The starting design was an 81-residue minibinder set against an Asl1-like glycosyl hydrolase catalytic domain-containing protein from Chloroflexota. The changes in binding described here, like the structures, came from a computational model, not from observation.

Target sequence: MAPTGFDNGTNAWADDRYIAGMAAAGAANVADCIGVHHNAGATSPTARSGHPAGSHYSWYYPPMVDLYSGAFGGSRPLCFTELGYLSSEGYPGIPPNFAWASGTSVAEQAQWLAEAVSLSNQSGKVRMVIVYNVDFTFYDPNGDPQAGYAIIRPGGSCPACDSLSGVIPR

Starting design: DSSFDFERVPVDDDDDDADDDVEAWARRANGTLLLLVRFGDNTYLIVGDAGVSVRLPDDFELRVDVDDDGDVVARLRRRSS

In silico complex, binder last:
Amino acid sequence: MAPTGFDNGTNAWADDRYIAGMAAAGAANVADCIGVHHNAGATSPTARSGHPAGSHYSWYYPPMVDLYSGAFGGSRPLCFTELGYLSSEGYPGIPPNFAWASGTSVAEQAQWLAEAVSLSNQSGKVRMVIVYNVDFTFYDPNGDPQAGYAIIRPGGSCPACDSLSGVIPR
Amino acid sequence: DSSFDFERVPVDDDDDDADDDVEAWARRANGTLLLLVRFGDNTYLIVGDAGVSVRLPDDFELRVDVDDDGDVVARLRRRSS
């Protein structure tokens, strides 16, 4: 279905963007925040199946959280240093390595992103989410579809802005 | 759509070369901090707890806290300098 390279072979360099969420004051013994990327999802973040690429845990939000949190016995919080959903709507095509996202609409991006933030907020396991991404504009349909992750869509609309405002406490 | 009730956050840096590099806006509700940070040409949206530090490109770090008056404040520093 989607014969993508595991994490696109560039995830080794993505580790340079890991954020250790250690508060400096009084925090010498506080557990580090475990950095996690979830930017290859193509389902609701409540789903554990149905991703076009298959069943690997990294395609799904809940198994990814379960695995990373469980690896440390639940003693350390997680930080999503990248959390986002790719949609190619409004762009010419989608790169082969990202074919798993070919069916994801802007509406699903917006809904799923808000759901994932809400789940993270409610779980008690996630300290921080950095949305991937807000307004990157580069899109190469044969290579890097970075702008497809942007919640600011072609033409300036931001459906995810609306959905996120609905799930973040007043 | 950008009127999500964000308020501009003063970013205090250590006079390194912060002419234009970081702007921040924040909204706080019930212990949840929503932070919008512009660094260079890119914008970041962060959702998290108060008292977090955010790593930015070029070894910058943005520390975001809530002061005694309940206002969000931010401090920028360069880790490698």

The binder's fourth strand lay along a target strand, with backbone hydrogen bonds joining binder Leu45, Val47 and Asp49 to target Val131, Val129 and Arg127. Beside this pairing, binder Ile46 covered target Met128 and Ile130, and binder Thr43 hydrogen-bonded to target Asp135. Binder Phe4, Arg27, Ala29 and Leu34 formed another patch around the target's C-terminal stretch, Ser165 to Arg170. This design was the first reference, meaning the best design so far, on which each trial was built and against which it was judged.

Trial 1 paired R27I with A50S: a worse binder, by prediction. Binder Arg27, on the second strand, had donated a hydrogen bond to the backbone of target Pro169, which isoleucine's side chain cannot do, while loop residue Ala50 had only grazed target Arg127. The variant could not be placed reliably, so the lost bond was only a possible cause.

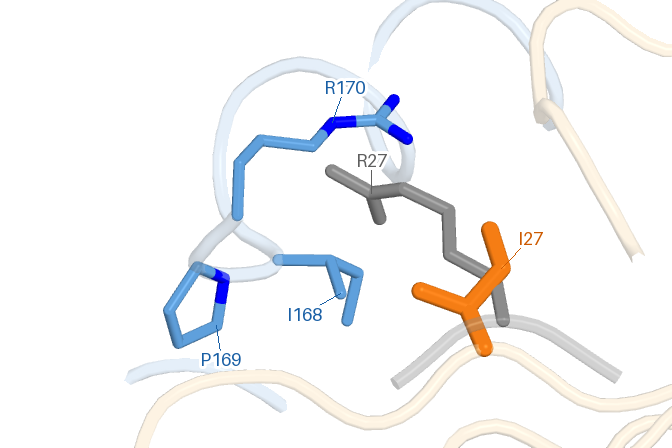
R27I beside target Ile168, Pro169 and Arg170, with the old side chain gray, the new one orange and target residues blue. In every panel, a dashed line is a polar contact in that particular model; the text counts only contacts that most of the models share.

For predicted binding to the target, S3R in trial 2 was beneficial. Ser3, in the binder's N-terminal loop, had lacked a stable partner. Arginine reached target Cys161, hydrogen-bonded to the backbone of Cys158 and formed a salt bridge with Asp162. The pose shifted, bringing binder Phe4 against target Cys161 and Leu164. A long, positive side chain apparently suited this mix of backbone and acidic groups, and S3R was kept.

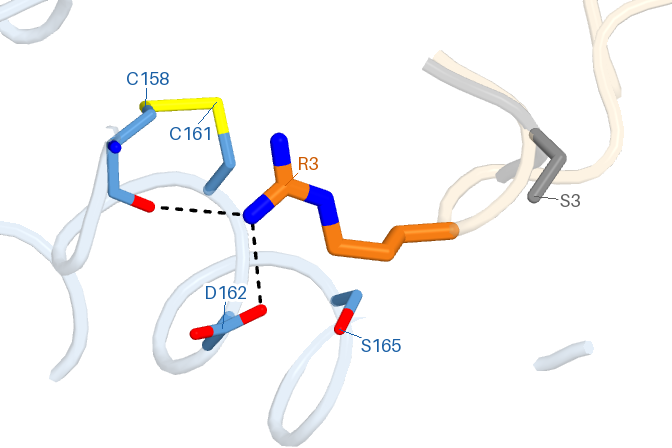
S3R near target Cys158, Cys161 and Asp162, with the old binder laid onto the new pose.

As long as trial 3's G51P was included, the binder was expected to outbind the reference. This loop position kept its backbone hydrogen bond to target Arg127, and binder Asp49 actually lost its packing against that residue. With no new contact to credit, proline may have helped by stiffening the loop. G51P was carried forward.

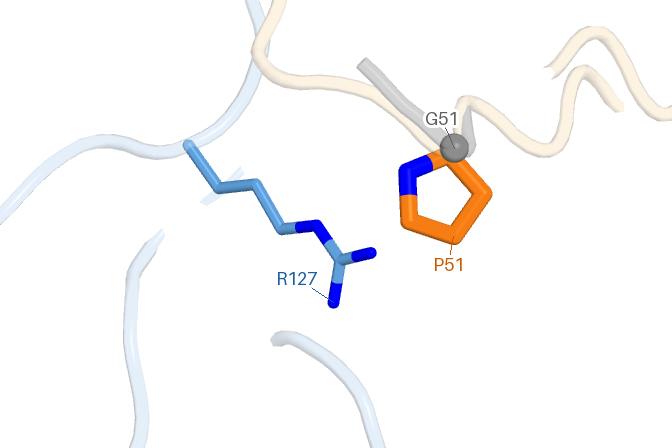
G51P beside target Arg127.

Trial 4 combined R3Q, F4Y, R27K and V47S: a far worse predicted binder. No dependable pose emerged. Glutamine could not reproduce binder Arg3's salt bridge, and serine put a polar group where binder Val47 had met hydrophobic target Val117 and Ile168. Either could have hurt, as could the other mutations.

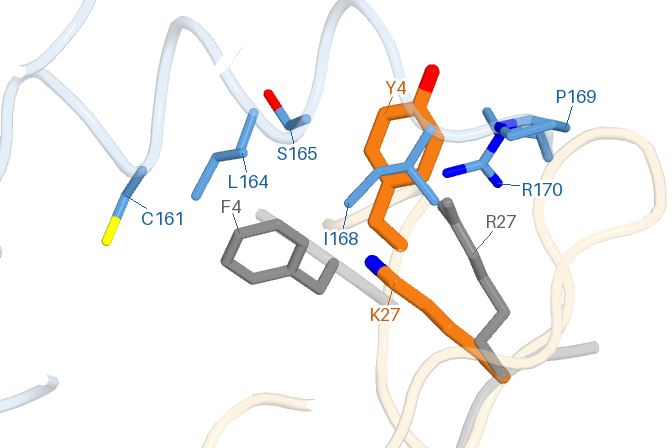
F4Y and R27K near target Cys161, Leu164 and Ile168 to Arg170, with the variant laid onto the earlier pose.

For modelled binding, I46L in trial 5 was harmful. Leucine touched target Met128 and Ile130 just as isoleucine had, so the contacts offered no explanation. Side chains that branch at the beta carbon favor strands, and losing that branch may have unsettled the binder's pairing strand.

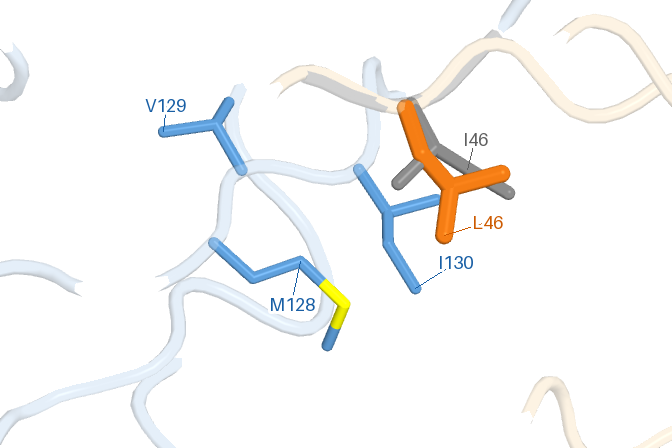
I46L against target Met128, Val129 and Ile130.

With T32L and M34's precursor changed by L34M, the binder of trial 6 was predicted to outbind the reference. Both positions lay on its third strand. Thr32 had made no lasting contact, whereas leucine rested against target Asn121 and Ile168. Met34 only brushed target Leu164, Val167 and Ile168, and binder Arg27 moved its backbone partner from Pro169 to Ser165. The added hydrophobic cover at position 32 was a plausible source of the gain, though it was not tested alone. Both mutations stayed.

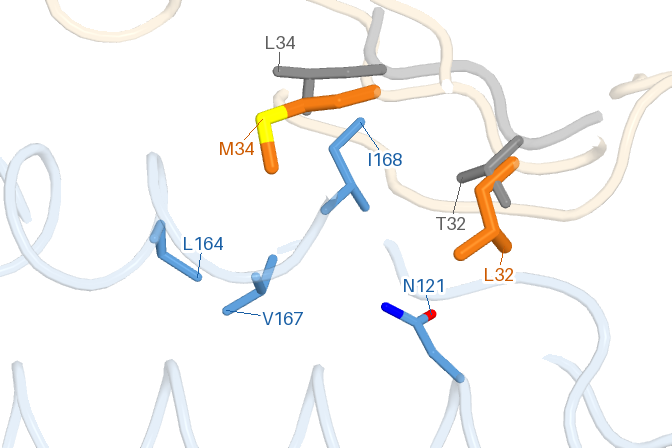
T32L and L34M near target Asn121, Leu164, Val167 and Ile168.

Trial 7 introduced F4H and R55V: essentially no change in predicted binding. Histidine gave up binder Phe4's contacts with target Cys161, Leu164 and Ser165, while position 55 stayed off the interface. Those contacts may have been dispensable, or their loss was offset elsewhere. The reference stood.

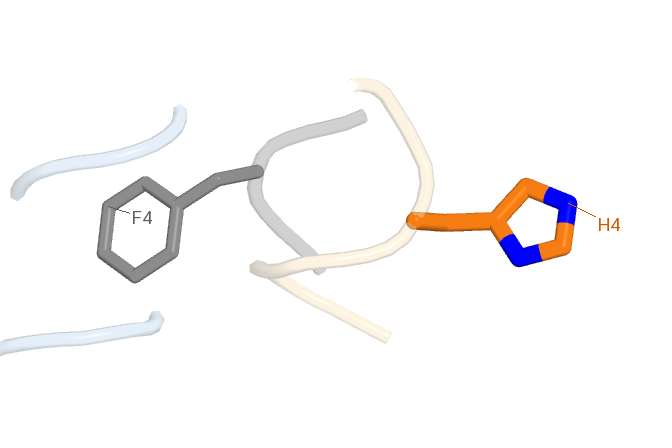
F4H, with the old binder laid onto the new pose and no target residue close enough to draw.

For computed binding, L32F with M34L in trial 8 was very harmful. Binder Phe32 added target Pro169 to its neighbors, Leu34 leaned on Ile168, and binder Arg27 switched back from Ser165 to Pro169. Touching more residues did not mean fitting better: the rigid ring may have been too bulky, or methionine's flexibility may have been missed.

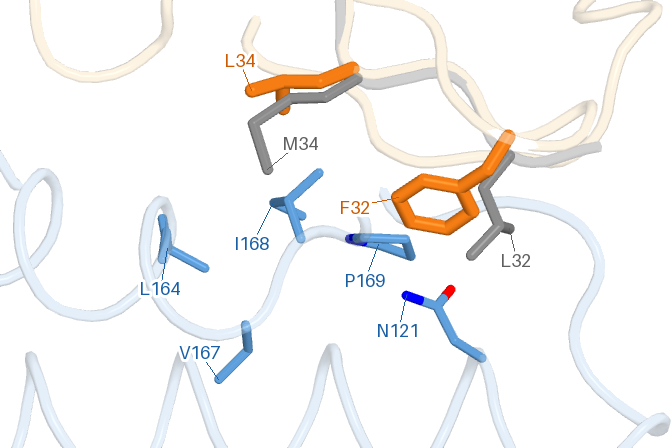
L32F and M34L near target Asn121, Leu164, Ile168 and Pro169.

Carrying L45E, V47L, D49E and R79Q, the binder of trial 9 was expected to fall far short of the reference. Its placement was uncertain. All but R79Q altered residues that paired with the target's backbone. Glutamate at 45 was one suspect, because it put a charge where leucine had lain against nonpolar target Val131.

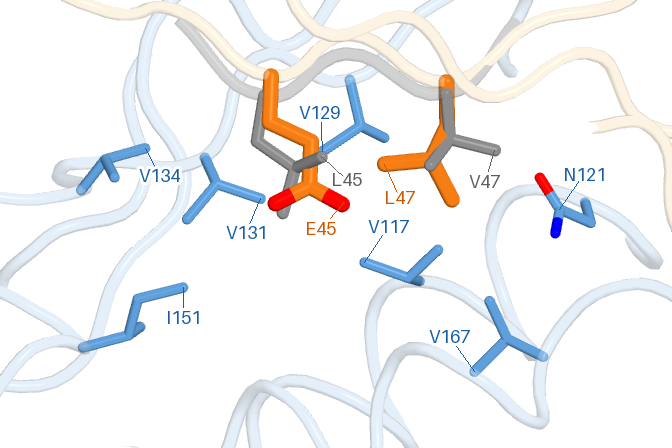
L45E and V47L near target Val117, Val129 and Val131, with the variant laid onto the earlier pose.

Trial 10 brought F4Y, A29M, L32A and L45F: a much worse binder in the model. Binder Tyr4 hydrogen-bonded to target Asp162, but Arg3 lost its salt bridge there. Met29 met target Ile168 and Phe45 reached Leu164, while the small Ala32 left Ile168 and scarcely reached Asn121. The new contacts apparently could not repay the losses, although no single mutation could be blamed.

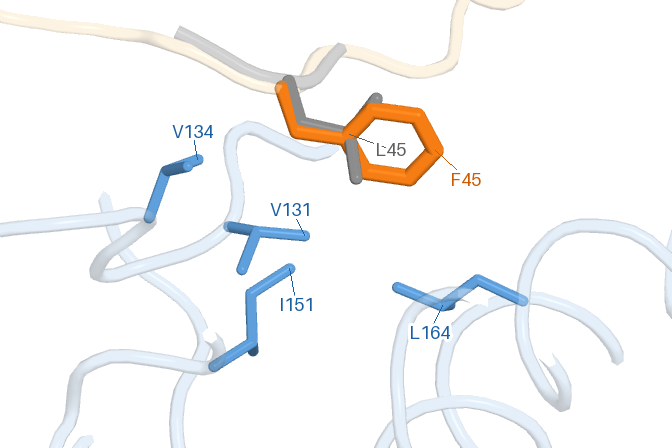
L45F among target Val131, Val134, Ile151 and Leu164.

For predicted binding, trial 11's R3K, F4I and V54Y were very harmful. The model found no trustworthy pose. Lysine kept binder Arg3's charge without its broad hydrogen-bonding group, and tyrosine added bulk where Val54 had skimmed target Met128 and Ile130. Their effects could not be separated from that of F4I.

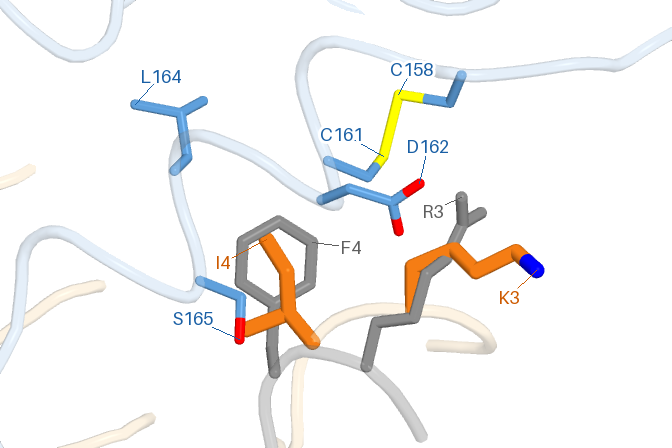
R3K and F4I near target Cys158, Cys161, Asp162 and Leu164.

With L33V alone, the binder of trial 12 was predicted to underperform the reference. Neither side chain at this third-strand position held a target contact. Binder Ala29 lost target Pro169 while Met34 settled onto Ile168, suggesting an indirect effect through the binder's sheet.

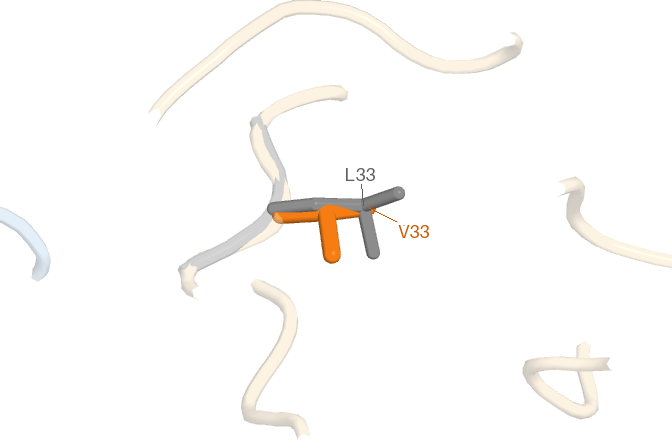
L33V, with no target residue close enough to draw.

Trial 13 made T43F: a worse predicted binder. Phenylalanine kept the contact with target Val134 but lost threonine's hydrogen bond to Asp135. This end of the binder's fourth strand seemed to need a polar partner for that acidic side chain.

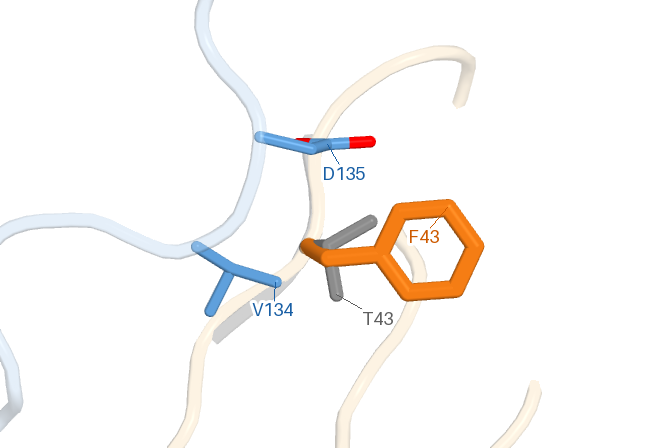
T43F beside target Val134 and Asp135.

For modelled binding, A29R, L33V and I46V together were beneficial in trial 14. Binder Arg29 spanned target Ile168 and Pro169, where alanine had reached only Pro169. Val46 kept both the beta branch and the contacts with target Met128 and Ile130, and Val33 grazed Ile168. Binder Met34 gained target Leu164 and Val167, although Arg3's salt bridge disappeared. Since L33V alone had been unfavorable, its companions probably outweighed it or changed its effect. All three entered the reference.

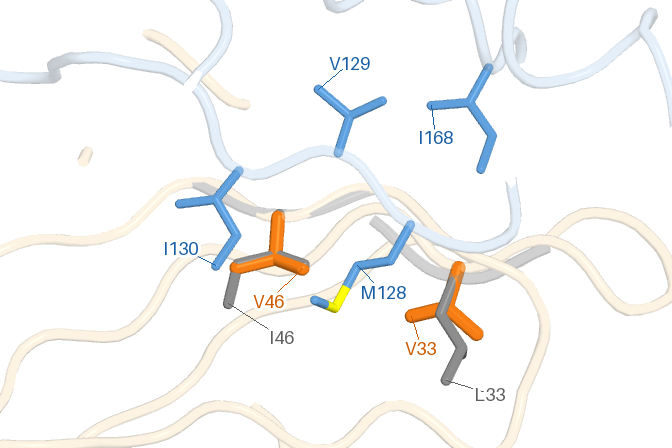
I46V and L33V near target Met128, Ile130 and Ile168.

As long as trial 15's P51Y was included, the binder was expected to trail the reference by a wide margin. The backbone hydrogen bond to target Arg127 survived, and binder Asp49 even gained a salt bridge to it. With glycine and tyrosine both inferior to proline, loop shape seemed to matter more than these contacts.

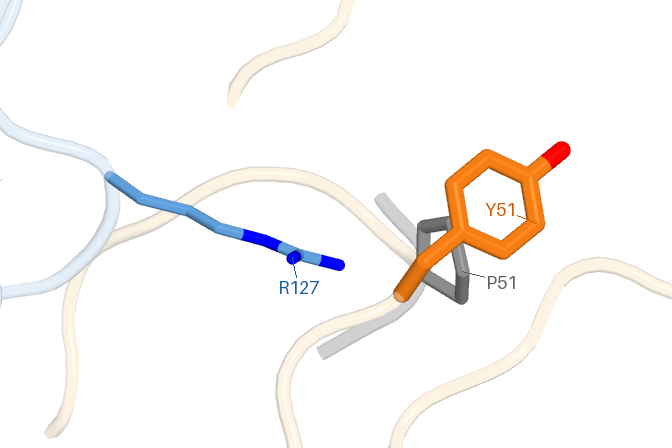
P51Y beside target Arg127.

Trial 16 paired F4L with G48S: a far worse binder, as computed. Binder Leu4 kept target Cys161 but traded Ile151 for Ser165. Ser48 hydrogen-bonded to the backbone of target Arg127 and pressed on Met128, where glycine had hardly touched either. Meanwhile binder Arg27 and Leu32 lost target Ile168, and Met34 lost Val167. A side chain at 48 may have nudged the sheet away, though F4L could also have contributed.

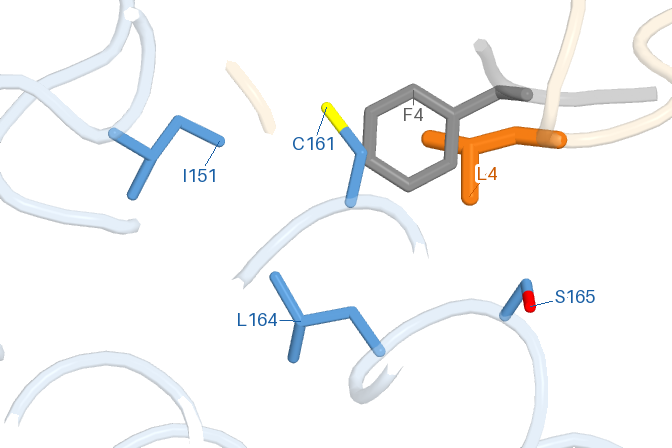
F4L near target Ile151, Cys161, Leu164 and Ser165.

For predicted binding, trial 17's R8P, D49R, V52M and S80D were beneficial. Binder Arg49 preserved the backbone pairing with target Arg127, Met52 lay against target Met128 as valine had, and positions 8 and 80 stayed clear of the target. Binder Arg3 gained packing with target Cys158 while Phe4 lost Ile151. These small shifts did not explain the gain, and all four mutations were kept.

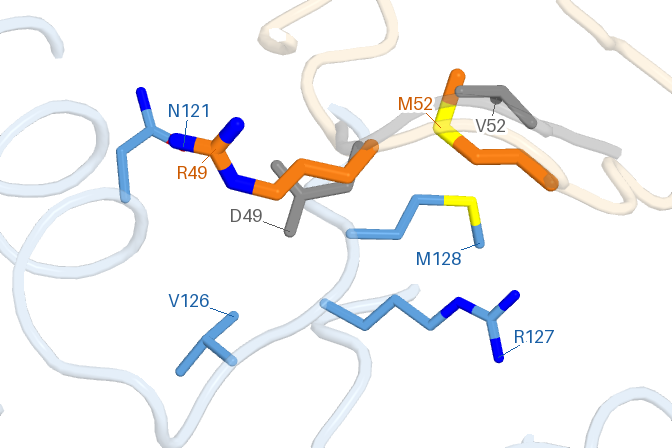
D49R and V52M near target Asn121, Arg127 and Met128.

With R3Q, R27T, R49N and M52F, the binder of trial 18 was predicted to underperform the reference. Binder Gln3 touched target Cys161 and Asp162 but lacked arginine's hydrogen bond to the Gly156 backbone. Thr27 lost hold of target Ile168 and Arg170. Asn49 kept its backbone pairing, and Phe52 added target Arg127. Shortening the side chains at 3 and 27 was the likeliest cost.

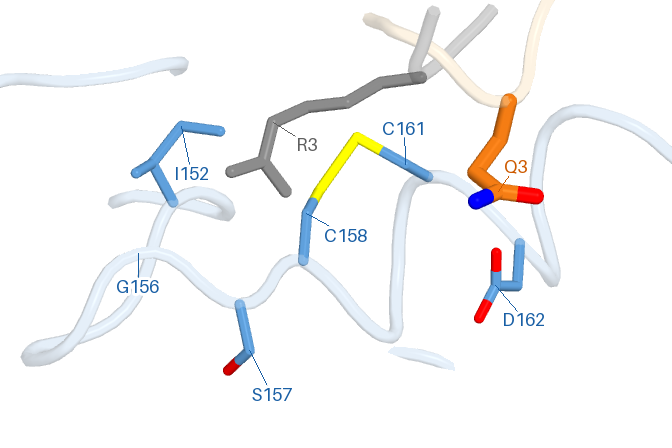
R3Q near target Ile152, Gly156, Cys158, Cys161 and Asp162.

The best design was that of trial 17, with a confidently modelled interface and far better predicted binding than the start.

Final design: DSRFDFEPVPVDDDDDDADDDVEAWARRRNGLVMLLVRFGDNTYLVVGRAPMSVRLPDDFELRVDVDDDGDVVARLRRRDS

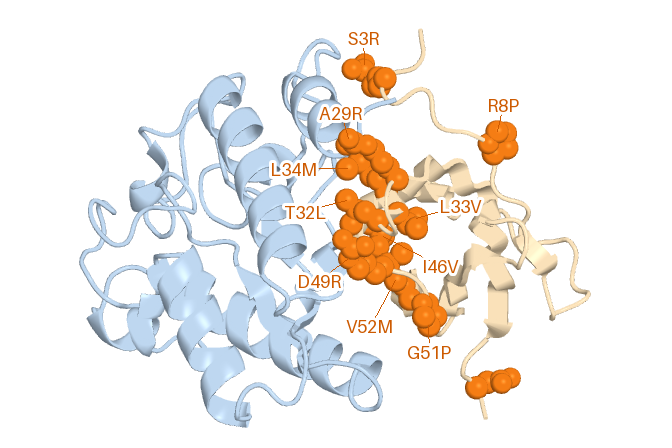
The whole final complex, with the target pale blue, the binder pale orange and the side chains that differ from the start as orange spheres.

Against this target, the predictions favored an intact backbone pairing between binder positions 45 to 49 and target Arg127 to Val131. That meant hydrophobic side chains at 45 and 47, a beta-branched one at 46, hydrogen-bonding threonine at 43 and proline in the loop at 51. They also favored arginine at 3, reaching the target backbone near Cys158, and cover for target Ile168 and its neighbors from binder Arg27, Arg29, Leu32 and Met34, though support for this group came only from combined mutations.

The clearest things to avoid were aromatic rings at 43 and 51 and leucine at 46. More tentatively, the predictions disfavored replacing Arg3 or Arg27, making 45 or 47 polar, adding a side chain at 48, and putting a much larger or smaller residue than leucine at 32.